Substitutions in a nanobody against a Filimonas protein

The target is a carboxypeptidase regulatory-like domain-containing protein from Filimonas.

Target sequence: MIMSITDSYRFVPYTIKGSVVAASDQRPLEKVYVSAVMGEEEALTDKNGNFELHTWQHLPITVQVVHADFVSEKVVLTDVSEKQVFRLRKK

Starting nanobody, numbered sequentially rather than by an antibody scheme: QVQLQESGGGLVQPGGSLRLSCAASGDVSSVVVVGWYRQSPGKQRELVATILSDGSTNHVYSVKGRFTISRENAKNAWYLQMNSLKPEDTGVYYCHAFGYSGVRSWGQGTQVTVSS

Computed backbone of the complex, before any changes:
Amino acid sequence: MIMSITDSYRFVPYTIKGSVVAASDQRPLEKVYVSAVMGEEEALTDKNGNFELHTWQHLPITVQVVHADFVSEKVVLTDVSEKQVFRLRKK
Amino acid sequence: QVQLQESGGGLVQPGGSLRLSCAASGDVSSVVVVGWYRQSPGKQRELVATILSDGSTNHVYSVKGRFTISRENAKNAWYLQMNSLKPEDTGVYYCHAFGYSGVRSWGQGTQVTVSS
Repeated sequence: MIMSITDSYRFVPYTIKGSVVAASDQRPLEKVYVSAVMGEEEALTDKNGNFELHTWQHLPITVQVVHADFVSEKVVLTDVSEKQVFRLRKK
Repeated sequence: QVQLQESGGGLVQPGGSLRLSCAASGDVSSVVVVGWYRQSPGKQRELVATILSDGSTNHVYSVKGRFTISRENAKNAWYLQMNSLKPEDTGVYYCHAFGYSGVRSWGQGTQVTVSS
């Protein structure tokens, strides 16, 4: 056996699922940068505005949400069991 | 894809300064965030600073006030100005780009050594 399975299961990361929409009309926003740890725990929204982010951070988790055409937001999550919806305001 | 090449590392005395450059080629317009990371011997790679496409920056506490990440407009380059260097800043510095169209790239790194 090359590696013990018990060593591999010490912790499981949180999975944050959600979507990003425009605040003005709730339309989904593609290509939004979403990050718990920039450069390490990051994702981009798909064409339906959906994202999935995996994080080893402890709650509360600050998520940065950035799009070139929208005002950047920082969202503090105290619970990640529910699907998240982030709303961005146009610049 | 984006290709990244770091430069500007070297040997300096404590209190000295260096300016690191990260030159990018390829699909640079798809880059959303660039970060500088460093790795000291026997340690894991750690974030130093980031700059987003909207110009916002973040610096970790240990370098705040001493290091400044920047991007020059209309260039495919990012910089890390490192002032008041300490022996603890010794390591290999990497730039990393993440963005649209599957962009996720590391440079090869540049050595920074701070010693008397």

All structures and binding effects described here are computed predictions, and none has been measured.

Round 1. Following Tyr100 to Lys in the binder's CDR3, the complex shows greatly impaired predicted binding. The tyrosine lies against target Lys31 and Leu44 and hydrogen bonds to the Lys31 backbone, whereas the variant cannot be placed reliably. Losing the ring and putting a positive charge beside Lys31 may both hurt. The starting design remains the baseline.

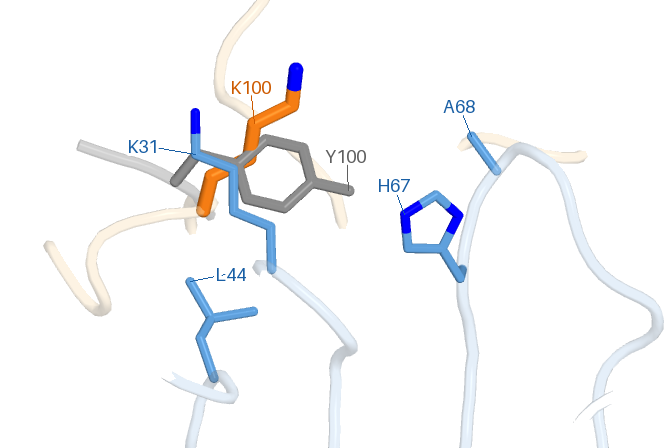
Tyr100 to Lys, laid onto the earlier pose, with the old side chain gray, the new one orange, and target Lys31, Leu44, His67 and Ala68 blue. The close-ups each come from a single predicted structure, whose polar contacts are dashed; the text goes by what most predictions agree on, which may be fewer bonds.

Round 2. In the variant with Ser53 to Phe in CDR2 and Val103 to Arg in CDR3, predicted recognition of the target is far better. Ser53 has no steady partner, but Phe53 rests on target Val66 and Ala68. Position 103 makes no lasting contact either way, so added hydrophobic packing is the likelier explanation, though neither substitution is tested alone.

Elsewhere, binder Leu47 gains contact with target Glu40, while binder Tyr37, Asp54 and Phe98 lose their respective contacts with target Gly39, Ser72 and Ala43. This variant becomes the baseline.

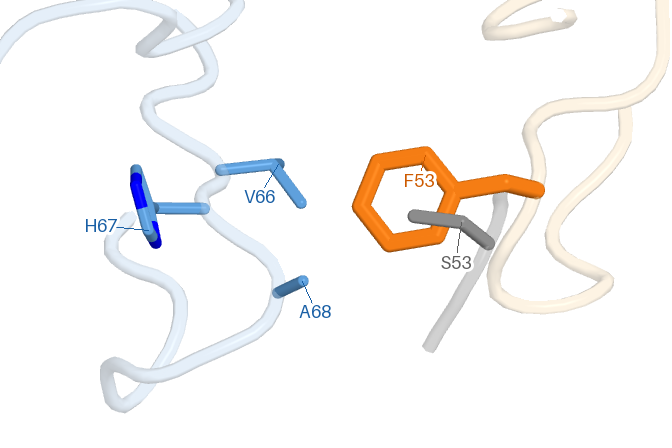
Ser53 to Phe beside target Val66, His67 and Ala68.

Round 3. As a result of Thr50 to Arg and Phe53 to Tyr in CDR2, predicted affinity decreases sharply. Thr50 ordinarily touches target Met38, and Phe53 covers target Val66 and Ala68; now no dependable pose emerges. Either a long charged side chain or an added hydroxyl could disturb these nonpolar contacts. Both are dropped.

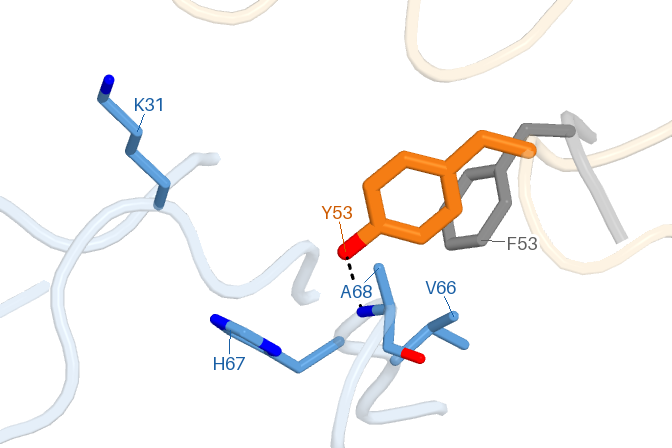
Phe53 to Tyr near target Lys31, Val66, His67 and Ala68.

Round 4. With Ser56 to Thr in CDR2 and Tyr100 to Phe, the modelled grip neither tightens nor loosens appreciably. Position 56 still only grazes target Met38 and Gln64. Tyr100 now merely brushes target Lys31 and Leu44 in the baseline, while Phe100 settles on target Ala68, and binder Asp54 regains its hydrogen bond to target Ser72. The tyrosine hydroxyl seems dispensable here, but the baseline stands.

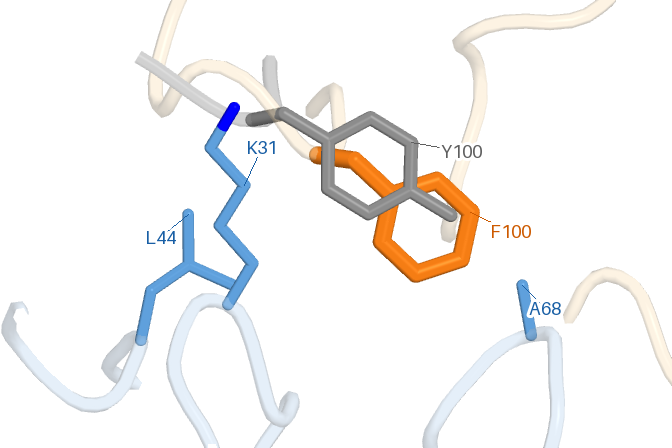
Tyr100 to Phe with target Lys31, Leu44 and Ala68.

Round 5. If you change Phe98 to Glu in CDR3, predicted binding goes down steeply. The ring sits against target Tyr33, Glu42 and Leu44, and the variant has no convincing placement. Glutamate probably sacrifices this packing while repelling Glu42. Phe98 stays.

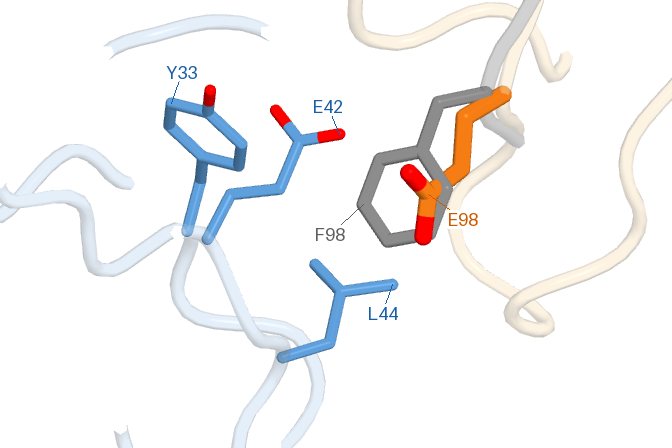
Phe98 to Glu, laid onto the earlier pose, with target Tyr33, Glu42 and Leu44.

Round 6. Following Val32 to Trp in CDR1, the complex shows severely impaired predicted binding. Valine nestles against target Tyr33, but with tryptophan the docking becomes uncertain. The indole may simply be too large for the space, and Val32 is retained.

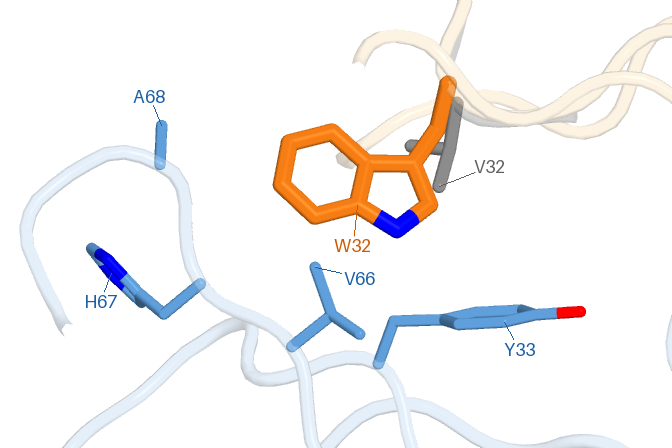
Val32 to Trp near target Tyr33, Val66, His67 and Ala68.

Round 7. In the Thr50 to Leu and Phe53 to Met variant, predicted recognition is far poorer. Leu50 reaches target Gly39 as well as Met38, and Met53 trades target Val66 for His67 while keeping Ala68. Among wider shifts, binder Val32 leaves target Tyr33 for Leu44, and binder Leu47 loses target Glu40. The new contacts apparently cannot make up for the disturbed fit, so neither substitution is kept.

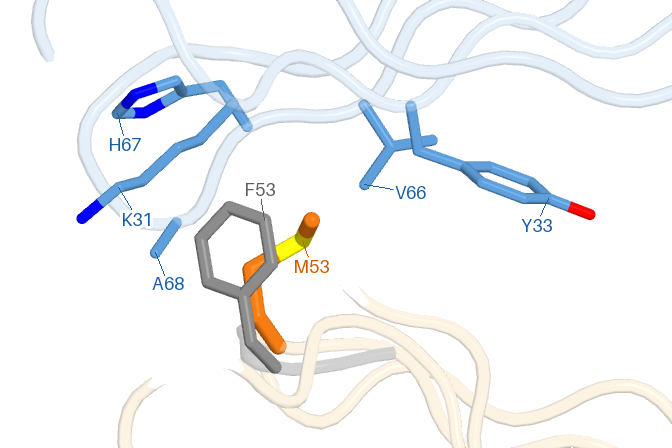
Phe53 to Met, with the old binder laid onto the new pose, near target Val66, His67 and Ala68.

Round 8. As a result of Tyr100 to Phe and Arg104 to Pro in CDR3, computed affinity decreases greatly. Phe100 meets target Lys31 and Ala68, but proline cannot replace the arginine's salt bridge to target Glu42 and may also distort the loop. Since Phe100 is tolerated in round 4, suspicion falls on proline. The baseline is unchanged.

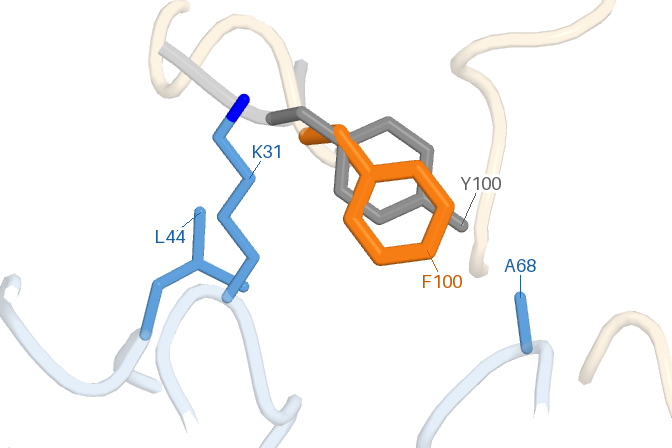
Tyr100 to Phe beside target Lys31, Leu44 and Ala68.

Round 9. With binder Val33 to Met in CDR1, the predicted grip loosens. Valine presses on target Tyr33, whereas methionine only skims target Tyr33, Gly39 and Glu42. Although binder Asp54 recovers its hydrogen bond to target Ser72, the compact branched side chain seems to fit better, and it stays.

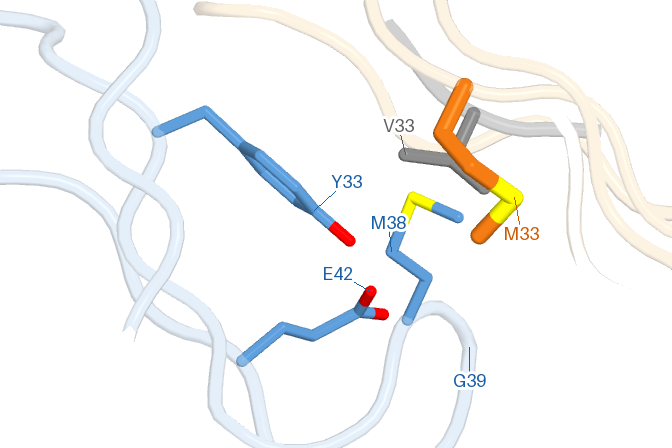
Binder Val33 to Met with target Tyr33, Met38, Gly39 and Glu42.

Round 10. If you change Val32 to Asp in CDR1 and Asp54 to Glu in CDR2, predicted binding goes far down. Val32 normally meets target Tyr33, with Asp54 just reaching target Val66 and Ser72, but the variant yields no trustworthy pose. Burying a charge against Tyr33 is a plausible cost, though Glu54 may contribute. Both are discarded.

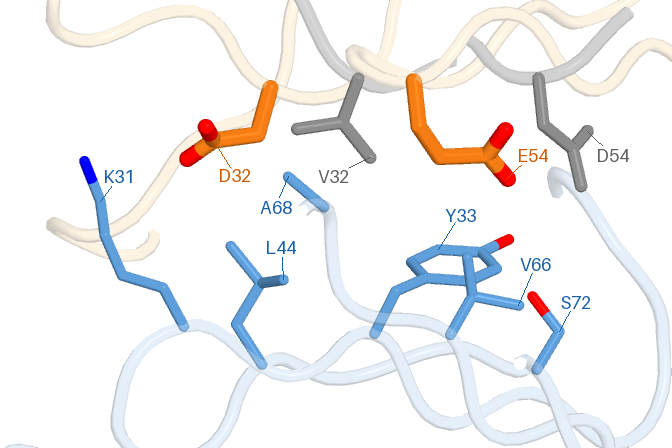
Val32 to Asp and Asp54 to Glu, with target residues including Tyr33, Val66 and Ser72.

Round 11. Following Thr50 to Asp and Thr57 to Ile in CDR2, the complex shows essentially unchanged predicted binding. Asp50 keeps contact with target Met38 and hydrogen bonds to the target Gly39 backbone, while position 57 still only brushes Met38. Binder Asp54 also closes onto target Val66. The cost of stripping water from Asp50 may offset these gains. The baseline stands.

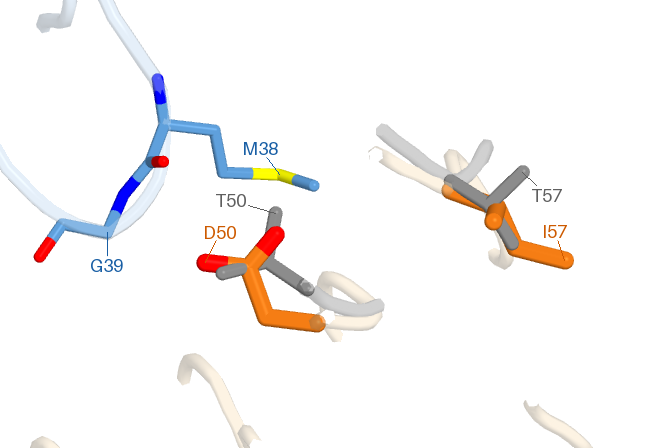
Thr50 to Asp and Thr57 to Ile near target Met38 and Gly39.

Round 12. In the variant with Asp54 to Asn and Ser56 to Thr, predicted recognition is better. Before and after, position 54 lightly touches target Val66 and Ser72, and position 56 grazes target Met38 and Gln64, so contacts do not explain the gain. Removing a charge at the rim might help. Both substitutions enter the baseline.

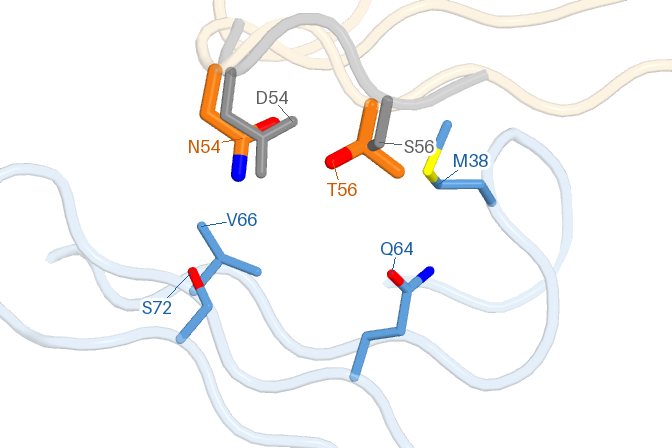
Asp54 to Asn and Ser56 to Thr with target Met38, Gln64, Val66 and Ser72.

Round 13. As a result of Asn58 to Ile in CDR2 and Gly99 to Ala in CDR3, predicted affinity decreases sharply. Ile58 turns a glancing contact with target Met38 into packing, and position 99 still scarcely reaches target Leu44. These contacts leave the loss unexplained, and neither substitution is kept.

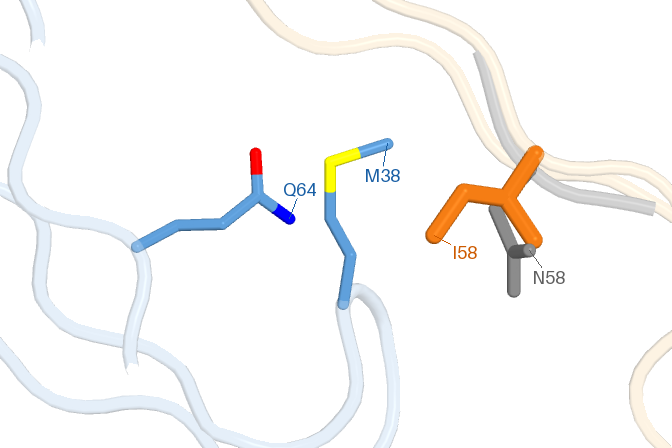
Asn58 to Ile beside target Met38 and Gln64.

Round 14. With Phe98 to Trp and Tyr100 to Ile, the modelled grip loosens greatly. Trp98 keeps the phenylalanine's partners and adds target Ala43, while Ile100 still lies on target Lys31. Binder Asn54 and Asn58 even gain contacts with target Ser72 and Met38, respectively. The loss has no clear explanation in the contacts, although the larger ring might strain the fit. Both are dropped.

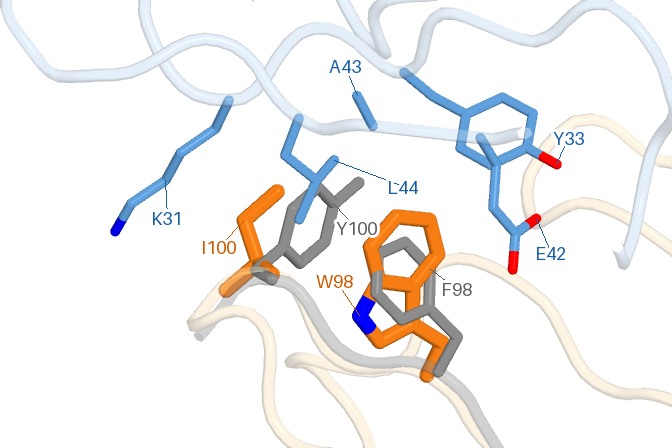
Phe98 to Trp and Tyr100 to Ile with target Lys31, Tyr33, Glu42, Ala43 and Leu44.

Round 15. If you change Phe53 to Leu and Gly99 to Leu, predicted binding goes down. Phe53 spans target Val66, His67 and Ala68 in this baseline, but Leu53 reaches only Val66. Position 99 remains at the fringe of target Leu44. Reduced packing may outweigh new hydrogen bonds from binder Asn54 to target Ser72 and from binder Tyr100 to the target Ala68 backbone. The baseline holds.

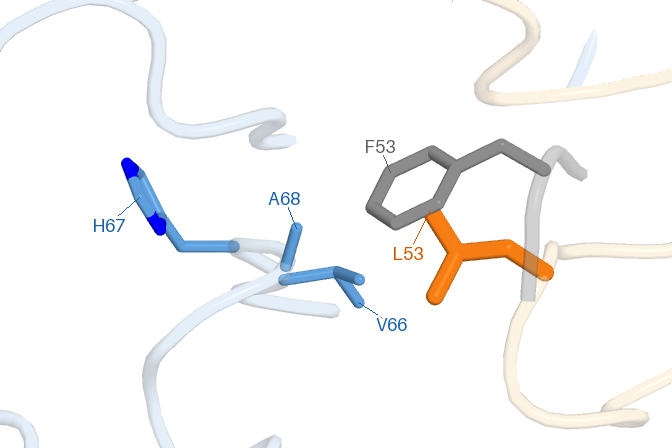
Phe53 to Leu beside target Val66, His67 and Ala68.

Round 16. Following Asn54 to Asp and Thr57 to Lys, the complex shows impaired predicted binding. Position 54 still skims target Val66 and Ser72, and position 57 has no steady partner either way. Contacts offer no explanation, but the result agrees with round 12 in hinting at a preference for neutral Asn54. Neither substitution is kept.

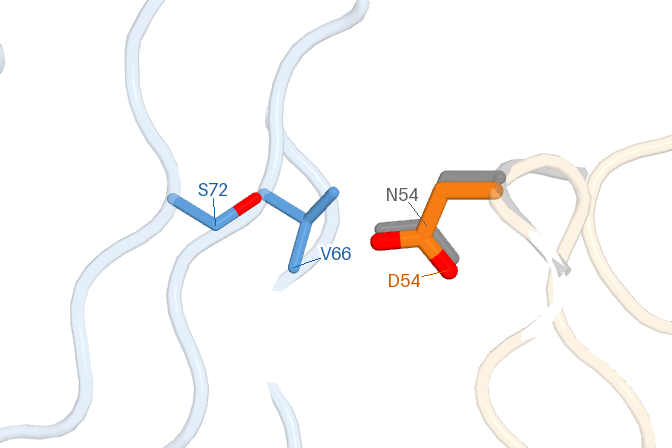
Asn54 to Asp near target Val66 and Ser72.

Round 17. In the variant with Gly99 to Leu alone, predicted recognition is better, and this becomes the baseline. Leucine, like glycine, hardly touches target Leu44, so contacts do not account for the improvement. The result does suggest that Phe53 to Leu causes the loss in round 15.

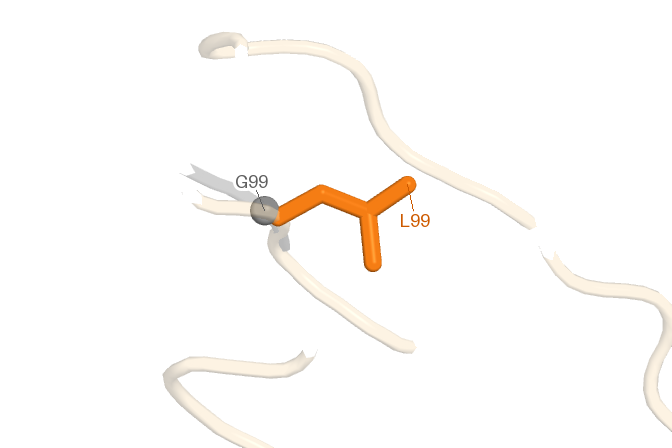
Gly99 to Leu, with no target residue close enough to draw.

The best design carries Ser53 to Phe, Asp54 to Asn, Ser56 to Thr, Gly99 to Leu and Val103 to Arg. It has a confidently modelled interface and is predicted to bind far better than the starting nanobody.

Final sequence: QVQLQESGGGLVQPGGSLRLSCAASGDVSSVVVVGWYRQSPGKQRELVATILFNGTTNHVYSVKGRFTISRENAKNAWYLQMNSLKPEDTGVYYCHAFLYSGRRSWGQGTQVTVSS

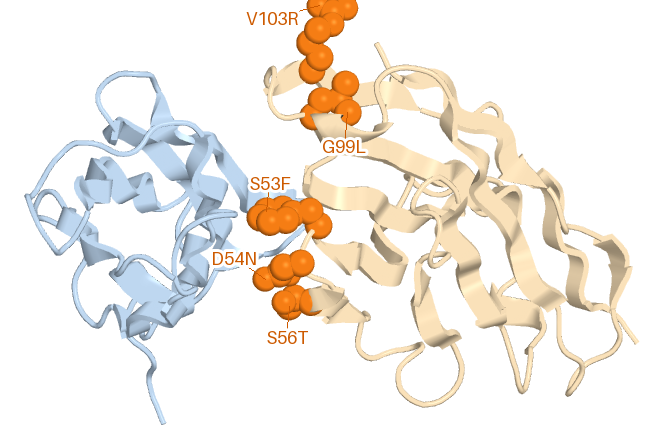
The final complex, with the target pale blue, the binder pale orange, and side chains that differ from the start as orange spheres.

Against this target, the predictions favor closely fitted hydrophobic packing supported by a salt bridge. Compact binder Val32 and Val33 sit on target Tyr33, and binder Leu52 joins them while reaching target Met38 and Val66. Phenylalanine is favored at binder position 98, against target Tyr33, Glu42 and Leu44, and at position 53, over target Val66, His67 and Ala68. Binder Arg104 supplies a positive partner for target Glu42, and an aromatic residue suits binder position 100 near target Lys31.

Binder Thr50 rests on target Met38, where aspartate also appears tolerated. In the binder's framework, Tyr37 hydrogen bonds to the target Gly39 backbone and Leu47 lies against target Glu40, though these positions, like 52, are never varied. At the edges, the predictions favor binder Leu99 and the pairing of Asn54 with Thr56, for reasons the contacts do not reveal.

In the binder, the predictions argue against extra bulk at 32 or 33, glutamate at 98 and lysine at 100. Less directly, paired substitutions warn against a charge at 32 and against replacing Phe53 or Arg104. Additional contacts alone are a poor guide, since several variants gain them and are still predicted to bind worse.